# A minibinder against the FAD-binding domain of sdcF

The target was the FAD-binding PCMH-type domain of the FAD-dependent monooxygenase sdcF from Emericella nidulans.

Target sequence: AQLPPSCFVLPLSAQDVSVAVQTLTSQPDPCFFAIRSGGHTTSLGASAIEAGVTMDLSGMNTTTYDSSTNTAFIQPGARWGSVYETLLRDNVLVPGGRTASVGVGGYLTGGRNSFHAARVGLACLSIKGYEIVLADGEVAKVDQDSHPNLFRALKGGSNNFGIVTLFDMEAFST

Starting binder: MLIFINKKNGRIEVVPFFRRGGKPKELRLSIKVEDDDSVVEALLKELEKIIEDPQVIERIREIIDELKKQPVPKSAN

This is the structural model for those sequences.
Amino acid sequence: AQLPPSCFVLPLSAQDVSVAVQTLTSQPDPCFFAIRSGGHTTSLGASAIEAGVTMDLSGMNTTTYDSSTNTAFIQPGARWGSVYETLLRDNVLVPGGRTASVGVGGYLTGGRNSFHAARVGLACLSIKGYEIVLADGEVAKVDQDSHPNLFRALKGGSNNFGIVTLFDMEAFST
Amino acid sequence: MLIFINKKNGRIEVVPFFRRGGKPKELRLSIKVEDDDSVVEALLKELEKIIEDPQVIERIREIIDELKKQPVPKSAN
Repeated sequence: AQLPPSCFVLPLSAQDVSVAVQTLTSQPDPCFFAIRSGGHTTSLGASAIEAGVTMDLSGMNTTTYDSSTNTAFIQPGARWGSVYETLLRDNVLVPGGRTASVGVGGYLTGGRNSFHAARVGLACLSIKGYEIVLADGEVAKVDQDSHPNLFRALKGGSNNFGIVTLFDMEAFST
Repeated sequence: MLIFINKKNGRIEVVPFFRRGGKPKELRLSIKVEDDDSVVEALLKELEKIIEDPQVIERIREIIDELKKQPVPKSAN
């Protein structure tokens, strides 16, 4: 039997994710990896058979707010409690998970099969952009003007195109 | 910074890749799976010299604990 491999990769920036993707996909042996964001695991691509490497995004955990565009910039490793605490300092919030310890990345990319699907759908409506690391390592900005077909697919819950490293979310006043 | 954490041959390695003076650097630290908490804390203290975010240090501790608890692989035959 194959044994669960014991390797974690903890990137701290989108560029680190890019390097990790390029490194893992250039290995002479097959290298399968799973993505973990705040306690949820997603596989990169349909070809993941058994995760040999876990890419853990919990070190990419920042939340910032830009009042001039009314946009929250949230990294996938942030937890909803921390997101809300940060945004409330600016008297805004975003729609998101009710459980403080749930990770943003897994929540927003978990797809329509979540038992919280209606709530996730509301949160995804607030997304106006993504930063994503593609399979070739390119770091791309994705919104309605840049890569609009990918933007639509990501908002629809598809997560087999790359690793989302930033969510641009429309805030609302409290 | 990119941090690899792996378990191989009864050892847990923590390998941050970082930059110093514009040049790529790595630090390679390891412990035995059976080493106690004091050895783990010493390793984490070394990492704190280059990792400023205490949440990242705590996540590394959690990963080490997870790797220590993984069962020994069993052969298919």

All structures and outcomes described here were predicted by computation, and none was checked by experiment.

## The binder's N-terminus and first strand

The first mutation, p.Leu2Arg, replaced a leucine that rested against target Val9, Pro11, Asp16 and Ala20. When it was introduced, predicted binding declined sharply, and the starting design remained the incumbent. The variant could not be placed reliably on the target. Despite the nearby aspartate, this largely nonpolar patch probably had no good place for a long, charged side chain.

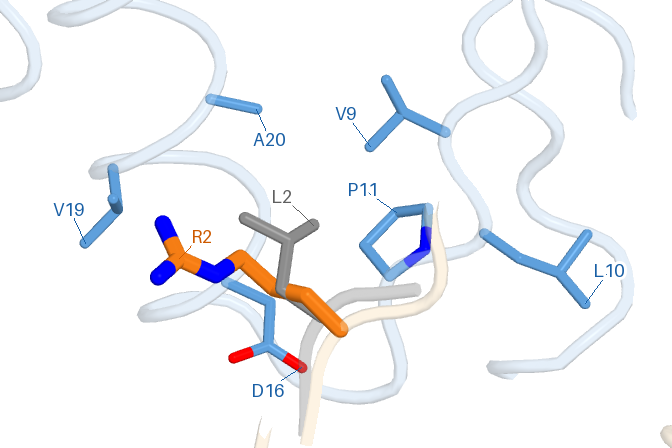
The site of p.Leu2Arg, with the old side chain in gray, the new one in orange and target residues, including Val9, Pro11, Asp16 and Ala20, in blue. Dashes in these pictures mark polar contacts in a single prediction; only those that persist from model to model count as bonds in the text.

Farther along the strand, p.Asn6Glu changed a residue lying against target Cys7. With this mutation, binding was likely to be better, and the variant became the incumbent. Glu6 only grazed target Ser6 and Cys7, so its contacts did not explain the gain.

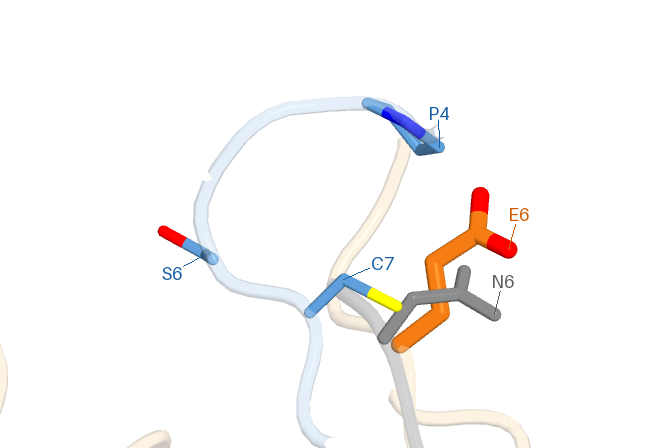
The mutation p.Asn6Glu beside target Pro4, Ser6 and Cys7.

The mutation p.Ile3Leu altered a residue that met target Leu10 through both backbone hydrogen bonding and packing. Introduced into the binder, it compromised the predicted affinity and was dropped. Leu3 kept those interactions and also reached target Leu12. One possible explanation is that isoleucine, branched at its beta carbon, favors a strand conformation more than leucine does.

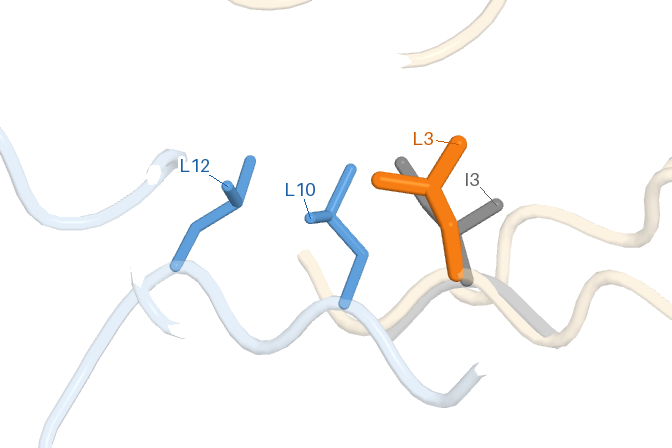
The mutation p.Ile3Leu with target Leu10 and Leu12.

At the N-terminus, p.Met1Arg replaced a methionine that lay on target Leu12 and hydrogen-bonded through its backbone to Leu12 and Asp16. By the model's reckoning, this variant was a far weaker binder than the incumbent. No dependable binding mode emerged. Arginine offers the same backbone groups, which suggests that methionine's uncharged, greasy side chain mattered.

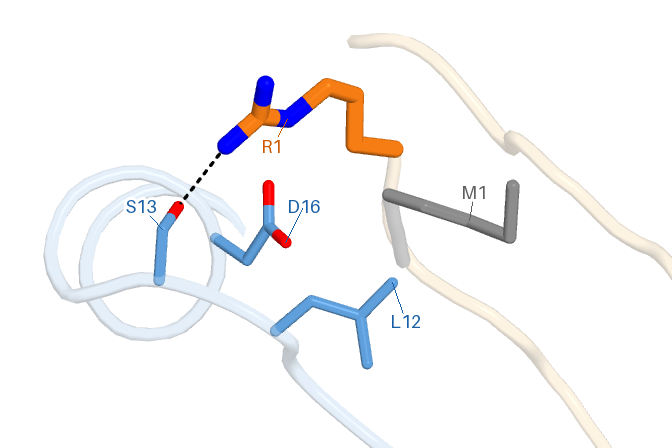
A view of p.Met1Arg near target Leu12, Ser13 and Asp16.

Next, p.Glu6Pro replaced the glutamate that brushed target Ser6 and Cys7. When it entered the incumbent, modelled binding declined, so Glu6 stayed. The proline contacted target Pro5, Ser6 and Cys7, but the binder shifted: its Met1 left target Leu12 to lie against Val9 and Asp16, while its Leu2 lost target Val9 and formed a backbone hydrogen bond with Leu10. Proline's constrained backbone probably disturbed the pairing between binder and target strands.

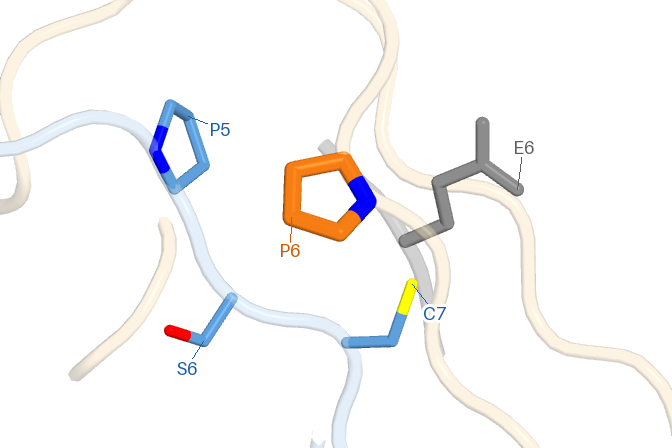
The mutation p.Glu6Pro near target Pro5, Ser6 and Cys7, with the old binder laid onto the new pose.

## The first strand and second helix together

In p.Asp53Glu + p.Leu67Ser, the original loop aspartate had hydrogen-bonded to target Asn61, and the helix leucine had covered target Ser6 and Phe8. With both mutations made, binding was expected to be much poorer, and neither was kept. Glu53 merely skimmed target Leu12, and Ser67 made no lasting contact. Losing either the hydrogen bond or the nonpolar cover on the aromatic ring could have been responsible.

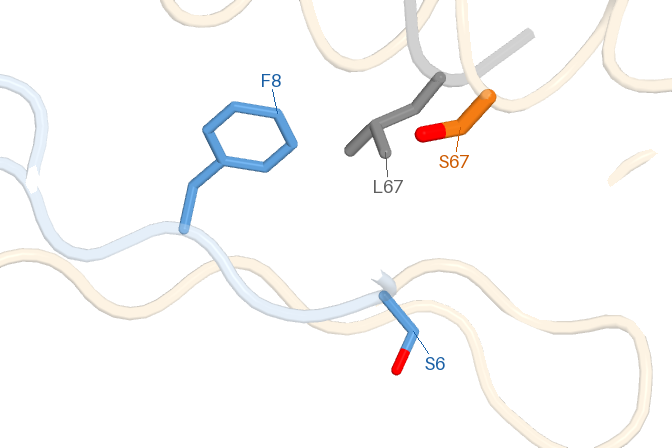
The mutation p.Leu67Ser beside target Ser6 and Phe8.

The pair p.Ile3Tyr + p.Val56Leu enlarged residues that sat against target Leu10 and Leu12, respectively. Introduced together, they severely compromised the computed affinity, and the incumbent stood. The model found no convincing arrangement for the complex. Extra bulk may have crowded the target's leucines, although the two effects could not be separated.

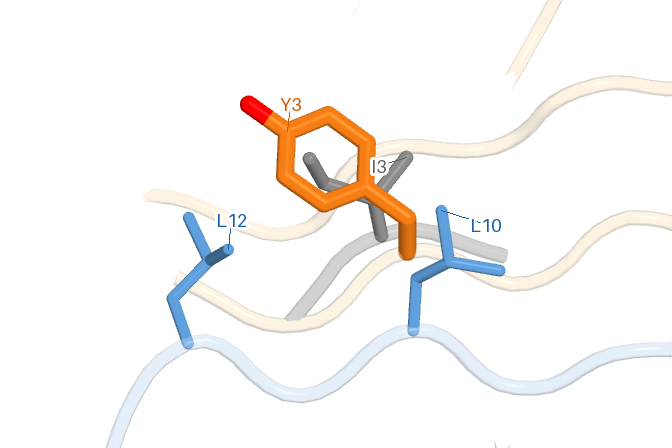
A view of p.Ile3Tyr with target Leu10 and Leu12.

The variant p.Ile3Trp + p.Glu66Asp changed the same isoleucine on target Leu10 and shortened a glutamate that formed a salt bridge with target Arg36. The model judged it a much weaker binder than the incumbent, and it was discarded. Its position on the target was uncertain. Tryptophan may have been too large for the site, but the aspartate could also have contributed.

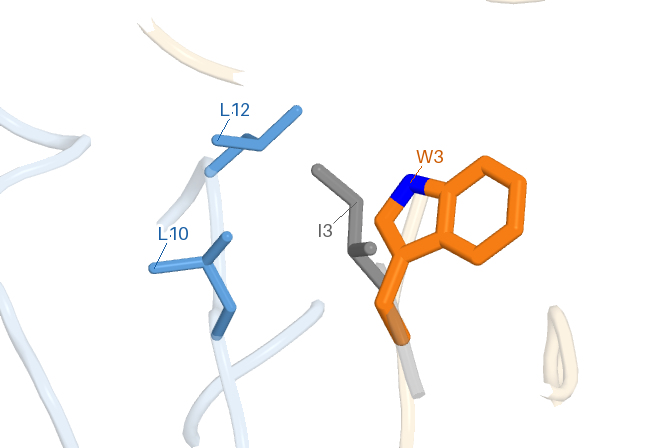
A view of p.Ile3Trp with target Leu10 and Leu12.

In p.Leu2Pro + p.Arg59Lys, the leucine had occupied the target patch around Val9 and Pro11. The arginine had formed a salt bridge with target Asp56 and touched Ser58, close to the like-charged Arg36. When the pair was introduced, predicted binding declined, leaving the incumbent in place. Pro2 retained only target Asp16, and Lys59 traded the salt bridge for a hydrogen bond to the target's Ser58 backbone and contact with Ser58 and Gly59. Binder Glu66 gained target Phe8, but binder Met1 and Asp53 lost their holds on Leu12 and Asn61. A distorted strand end and the missing salt bridge were both plausible causes.

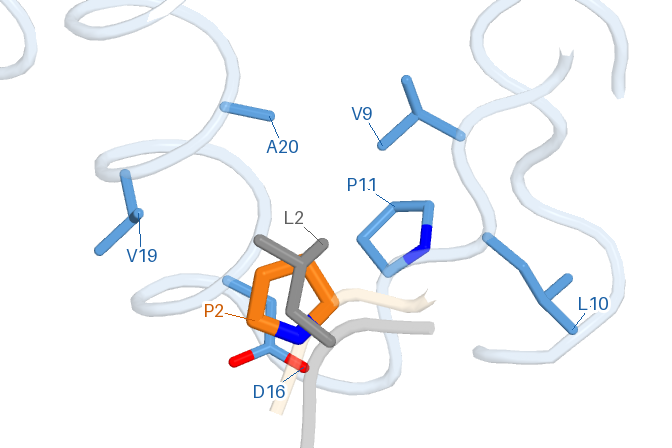
The mutation p.Leu2Pro among target residues including Val9, Pro11, Asp16 and Ala20.

The variant p.Glu34Ser + p.Glu66Gln neutralized a loop glutamate with no stable target contact and the helix glutamate paired with target Arg36. With these mutations, binding was likely to be better, and both were carried forward. Ser34 likewise found no steady partner, while Gln66 only brushed target Phe8. The salt bridge thus appeared dispensable, but the contacts revealed neither the reason for the gain nor which mutation produced it.

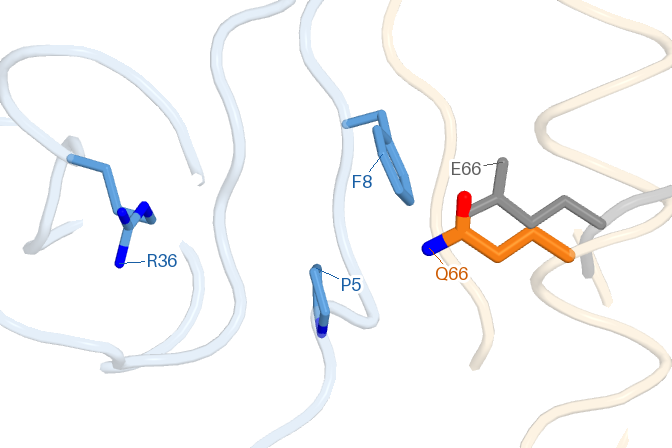
The mutation p.Glu66Gln near target Pro5, Phe8 and Arg36.

The conservative pair p.Asp53Asn + p.Arg59Lys altered the hydrogen-bond partner of target Asn61 and the salt-bridge partner of target Asp56. Introduced into the binder, it gave a lower predicted affinity and was set aside. Asn53 scarcely reached Asn61. Lys59 kept the salt bridge and touched target Leu10, but sat near the positive charge of target Arg36. The lost hydrogen bond or a less suitable charge geometry might have accounted for the decline.

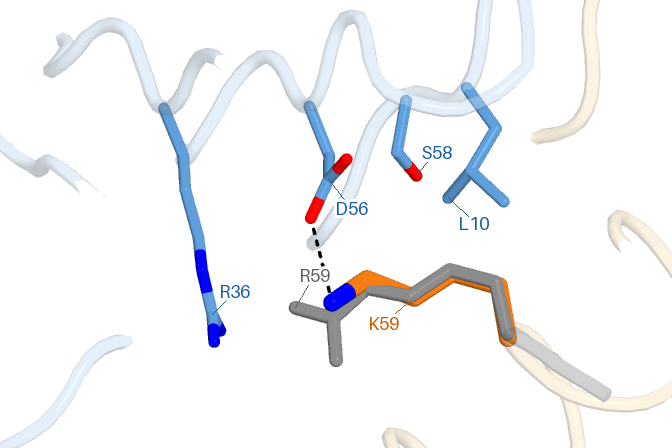
The mutation p.Arg59Lys with target Leu10, Arg36, Asp56 and Ser58.

## The binder's first and second strands

In p.Phe4Val + p.Pro16Ala, the phenylalanine had leaned on target Cys7 and Val9, whereas the second-strand proline had no persistent target contact. By the model's reckoning, this was a stronger binder than the incumbent, which it replaced. Val4 lightly touched target Cys7 and Phe8, Ala16 made no steady contact, and binder Leu2 lost target Ala20. Since packing did not increase, the benefit may have come from the binder's own sheet: valine favors strands, and alanine restores a backbone NH that proline lacks. Neither mutation was tried alone.

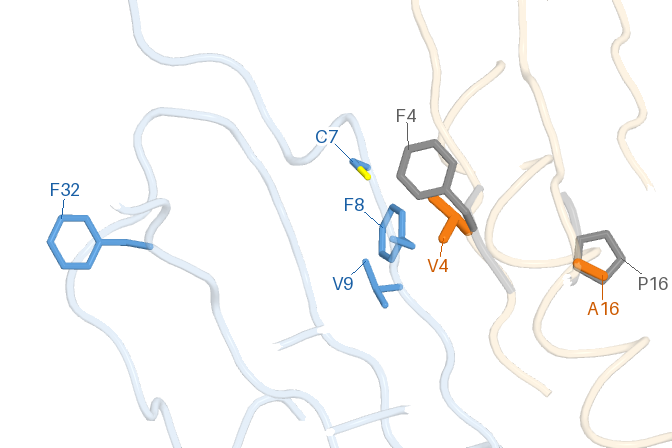
The mutations p.Phe4Val + p.Pro16Ala with target Cys7, Phe8, Val9 and Phe32.

## Around the target's N-terminal segment and Asp56

The pair p.Asp53Tyr + p.Gln70Tyr changed the loops flanking the binder's second helix. Asp53 had hydrogen-bonded to target Asn61, while Gln70 had rested on target Pro4 and bonded to the Pro5 backbone. When the tyrosines were introduced, modelled binding fell steeply, and neither was retained. Tyr53 had no stable contact, and Tyr70 kept only the packing against Pro4. The bulky rings were probably unable to reproduce the hydrogen-bond geometry of the smaller polar residues.

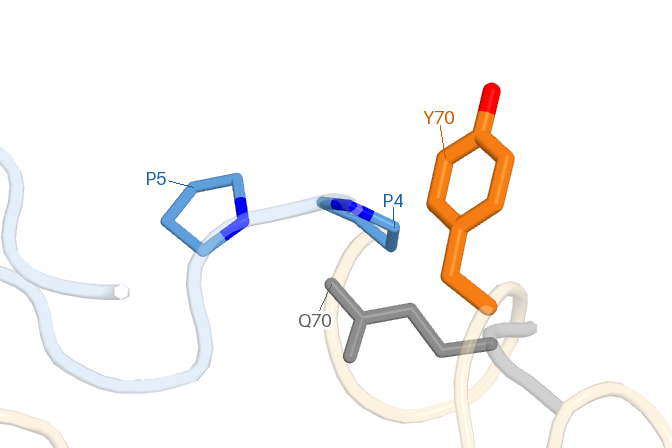
The mutation p.Gln70Tyr beside target Pro4 and Pro5.

The variant p.Ile3Thr + p.Ile63Lys put polar residues in place of isoleucines lying on target Leu10 and Phe8, respectively. With both changes, binding was expected to be far poorer, so the incumbent stayed. Thr3 preserved the backbone pairing but lost the packing. Lys63 still touched Phe8 and formed a salt bridge with target Asp56, while binder Arg59 lost that bridge and ended up near the like-charged target Arg79. Binder Asp53 also released target Asn61. New packing by binder Ile5 on Leu10 and Gln66 on Phe8 apparently could not offset the lost nonpolar surface and rearranged charges.

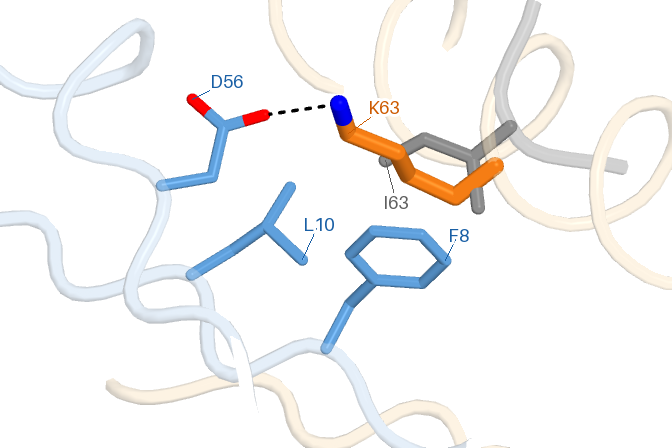
The mutation p.Ile63Lys with target Phe8, Leu10 and Asp56.

In p.Glu6Asp + p.Lys7Arg, the glutamate by now lay against target Cys7, and the lysine's backbone paired with that of target Ser6. Introduced into the binder, the pair left the predicted affinity roughly conserved, and the incumbent was kept. Asp6 and Arg7 reproduced both interactions, as might be expected when charges are preserved and the hydrogen bonding runs through the backbone.

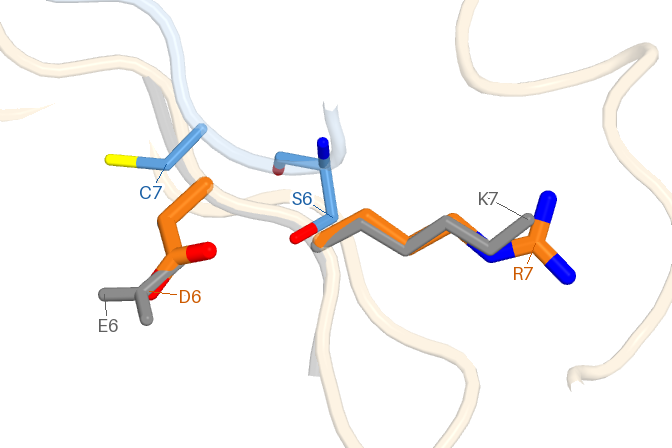
The mutations p.Glu6Asp + p.Lys7Arg beside target Ser6 and Cys7.

The variant p.Arg59His + p.Leu67Met replaced the arginine that bridged to target Asp56 alongside Arg36, and the leucine on target Ser6 and Phe8. The model rated it a weaker binder than the incumbent, and it was not adopted. His59 hydrogen-bonded to target Asp56 and Ser58 and, like binder Ile60, touched Leu10. Met67 kept only Phe8. A mostly neutral histidine may have been a poor substitute in the salt bridge, though the lost Ser6 contact could also have mattered.

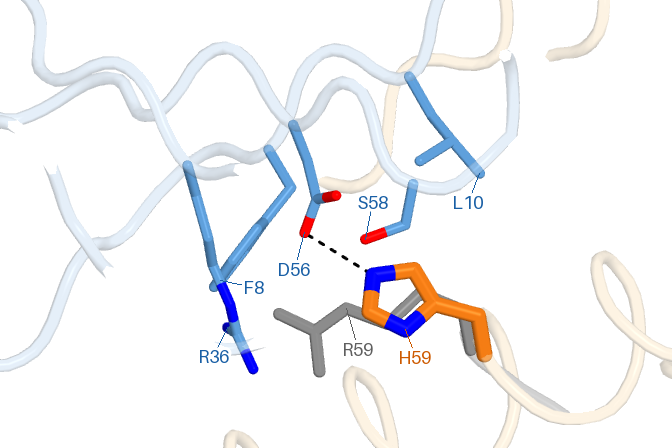
The mutation p.Arg59His among target Phe8, Leu10, Arg36, Asp56 and Ser58.

## The whole interface

The best design carried p.Phe4Val + p.Asn6Glu + p.Pro16Ala + p.Glu34Ser + p.Glu66Gln. It was predicted to bind far better than the starting design, with a confidently modelled interface.

Final binder: MLIVIEKKNGRIEVVAFFRRGGKPKELRLSIKVSDDDSVVEALLKELEKIIEDPQVIERIREIIDQLKKQPVPKSAN

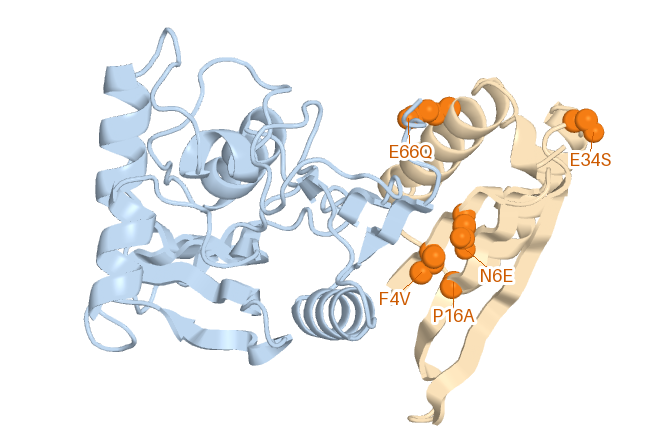
The final complex, with the target in pale blue, the binder in pale orange and side chains that differ from the start as orange spheres.

The predictions favored a binder whose backbone at positions 1, 3, 5 and 7 paired with target Leu12, Leu10, Phe8 and Ser6. The clearest side-chain preferences were for nonpolar Met1, Leu2 and Ile3, and for an acidic residue at position 6. Valine at 4 with alanine at 16 was favored as a pair, as was serine at 34 with glutamine at 66.

Around the second helix, where the evidence came only from paired mutations, the predictions favored keeping nonpolar Val56 on target Leu12, and Ile63 and Leu67 on target Phe8. They also favored Arg59 bridging to target Asp56, with Asp53 and Gln70 hydrogen-bonding to target Asn61 and Pro5.

They disfavored arginine at binder positions 1 and 2, proline in the first strand, and every variant that replaced Ile3. Added contacts alone were a poor guide to predicted affinity, since the improved variants preserved the main interactions while giving up some peripheral ones.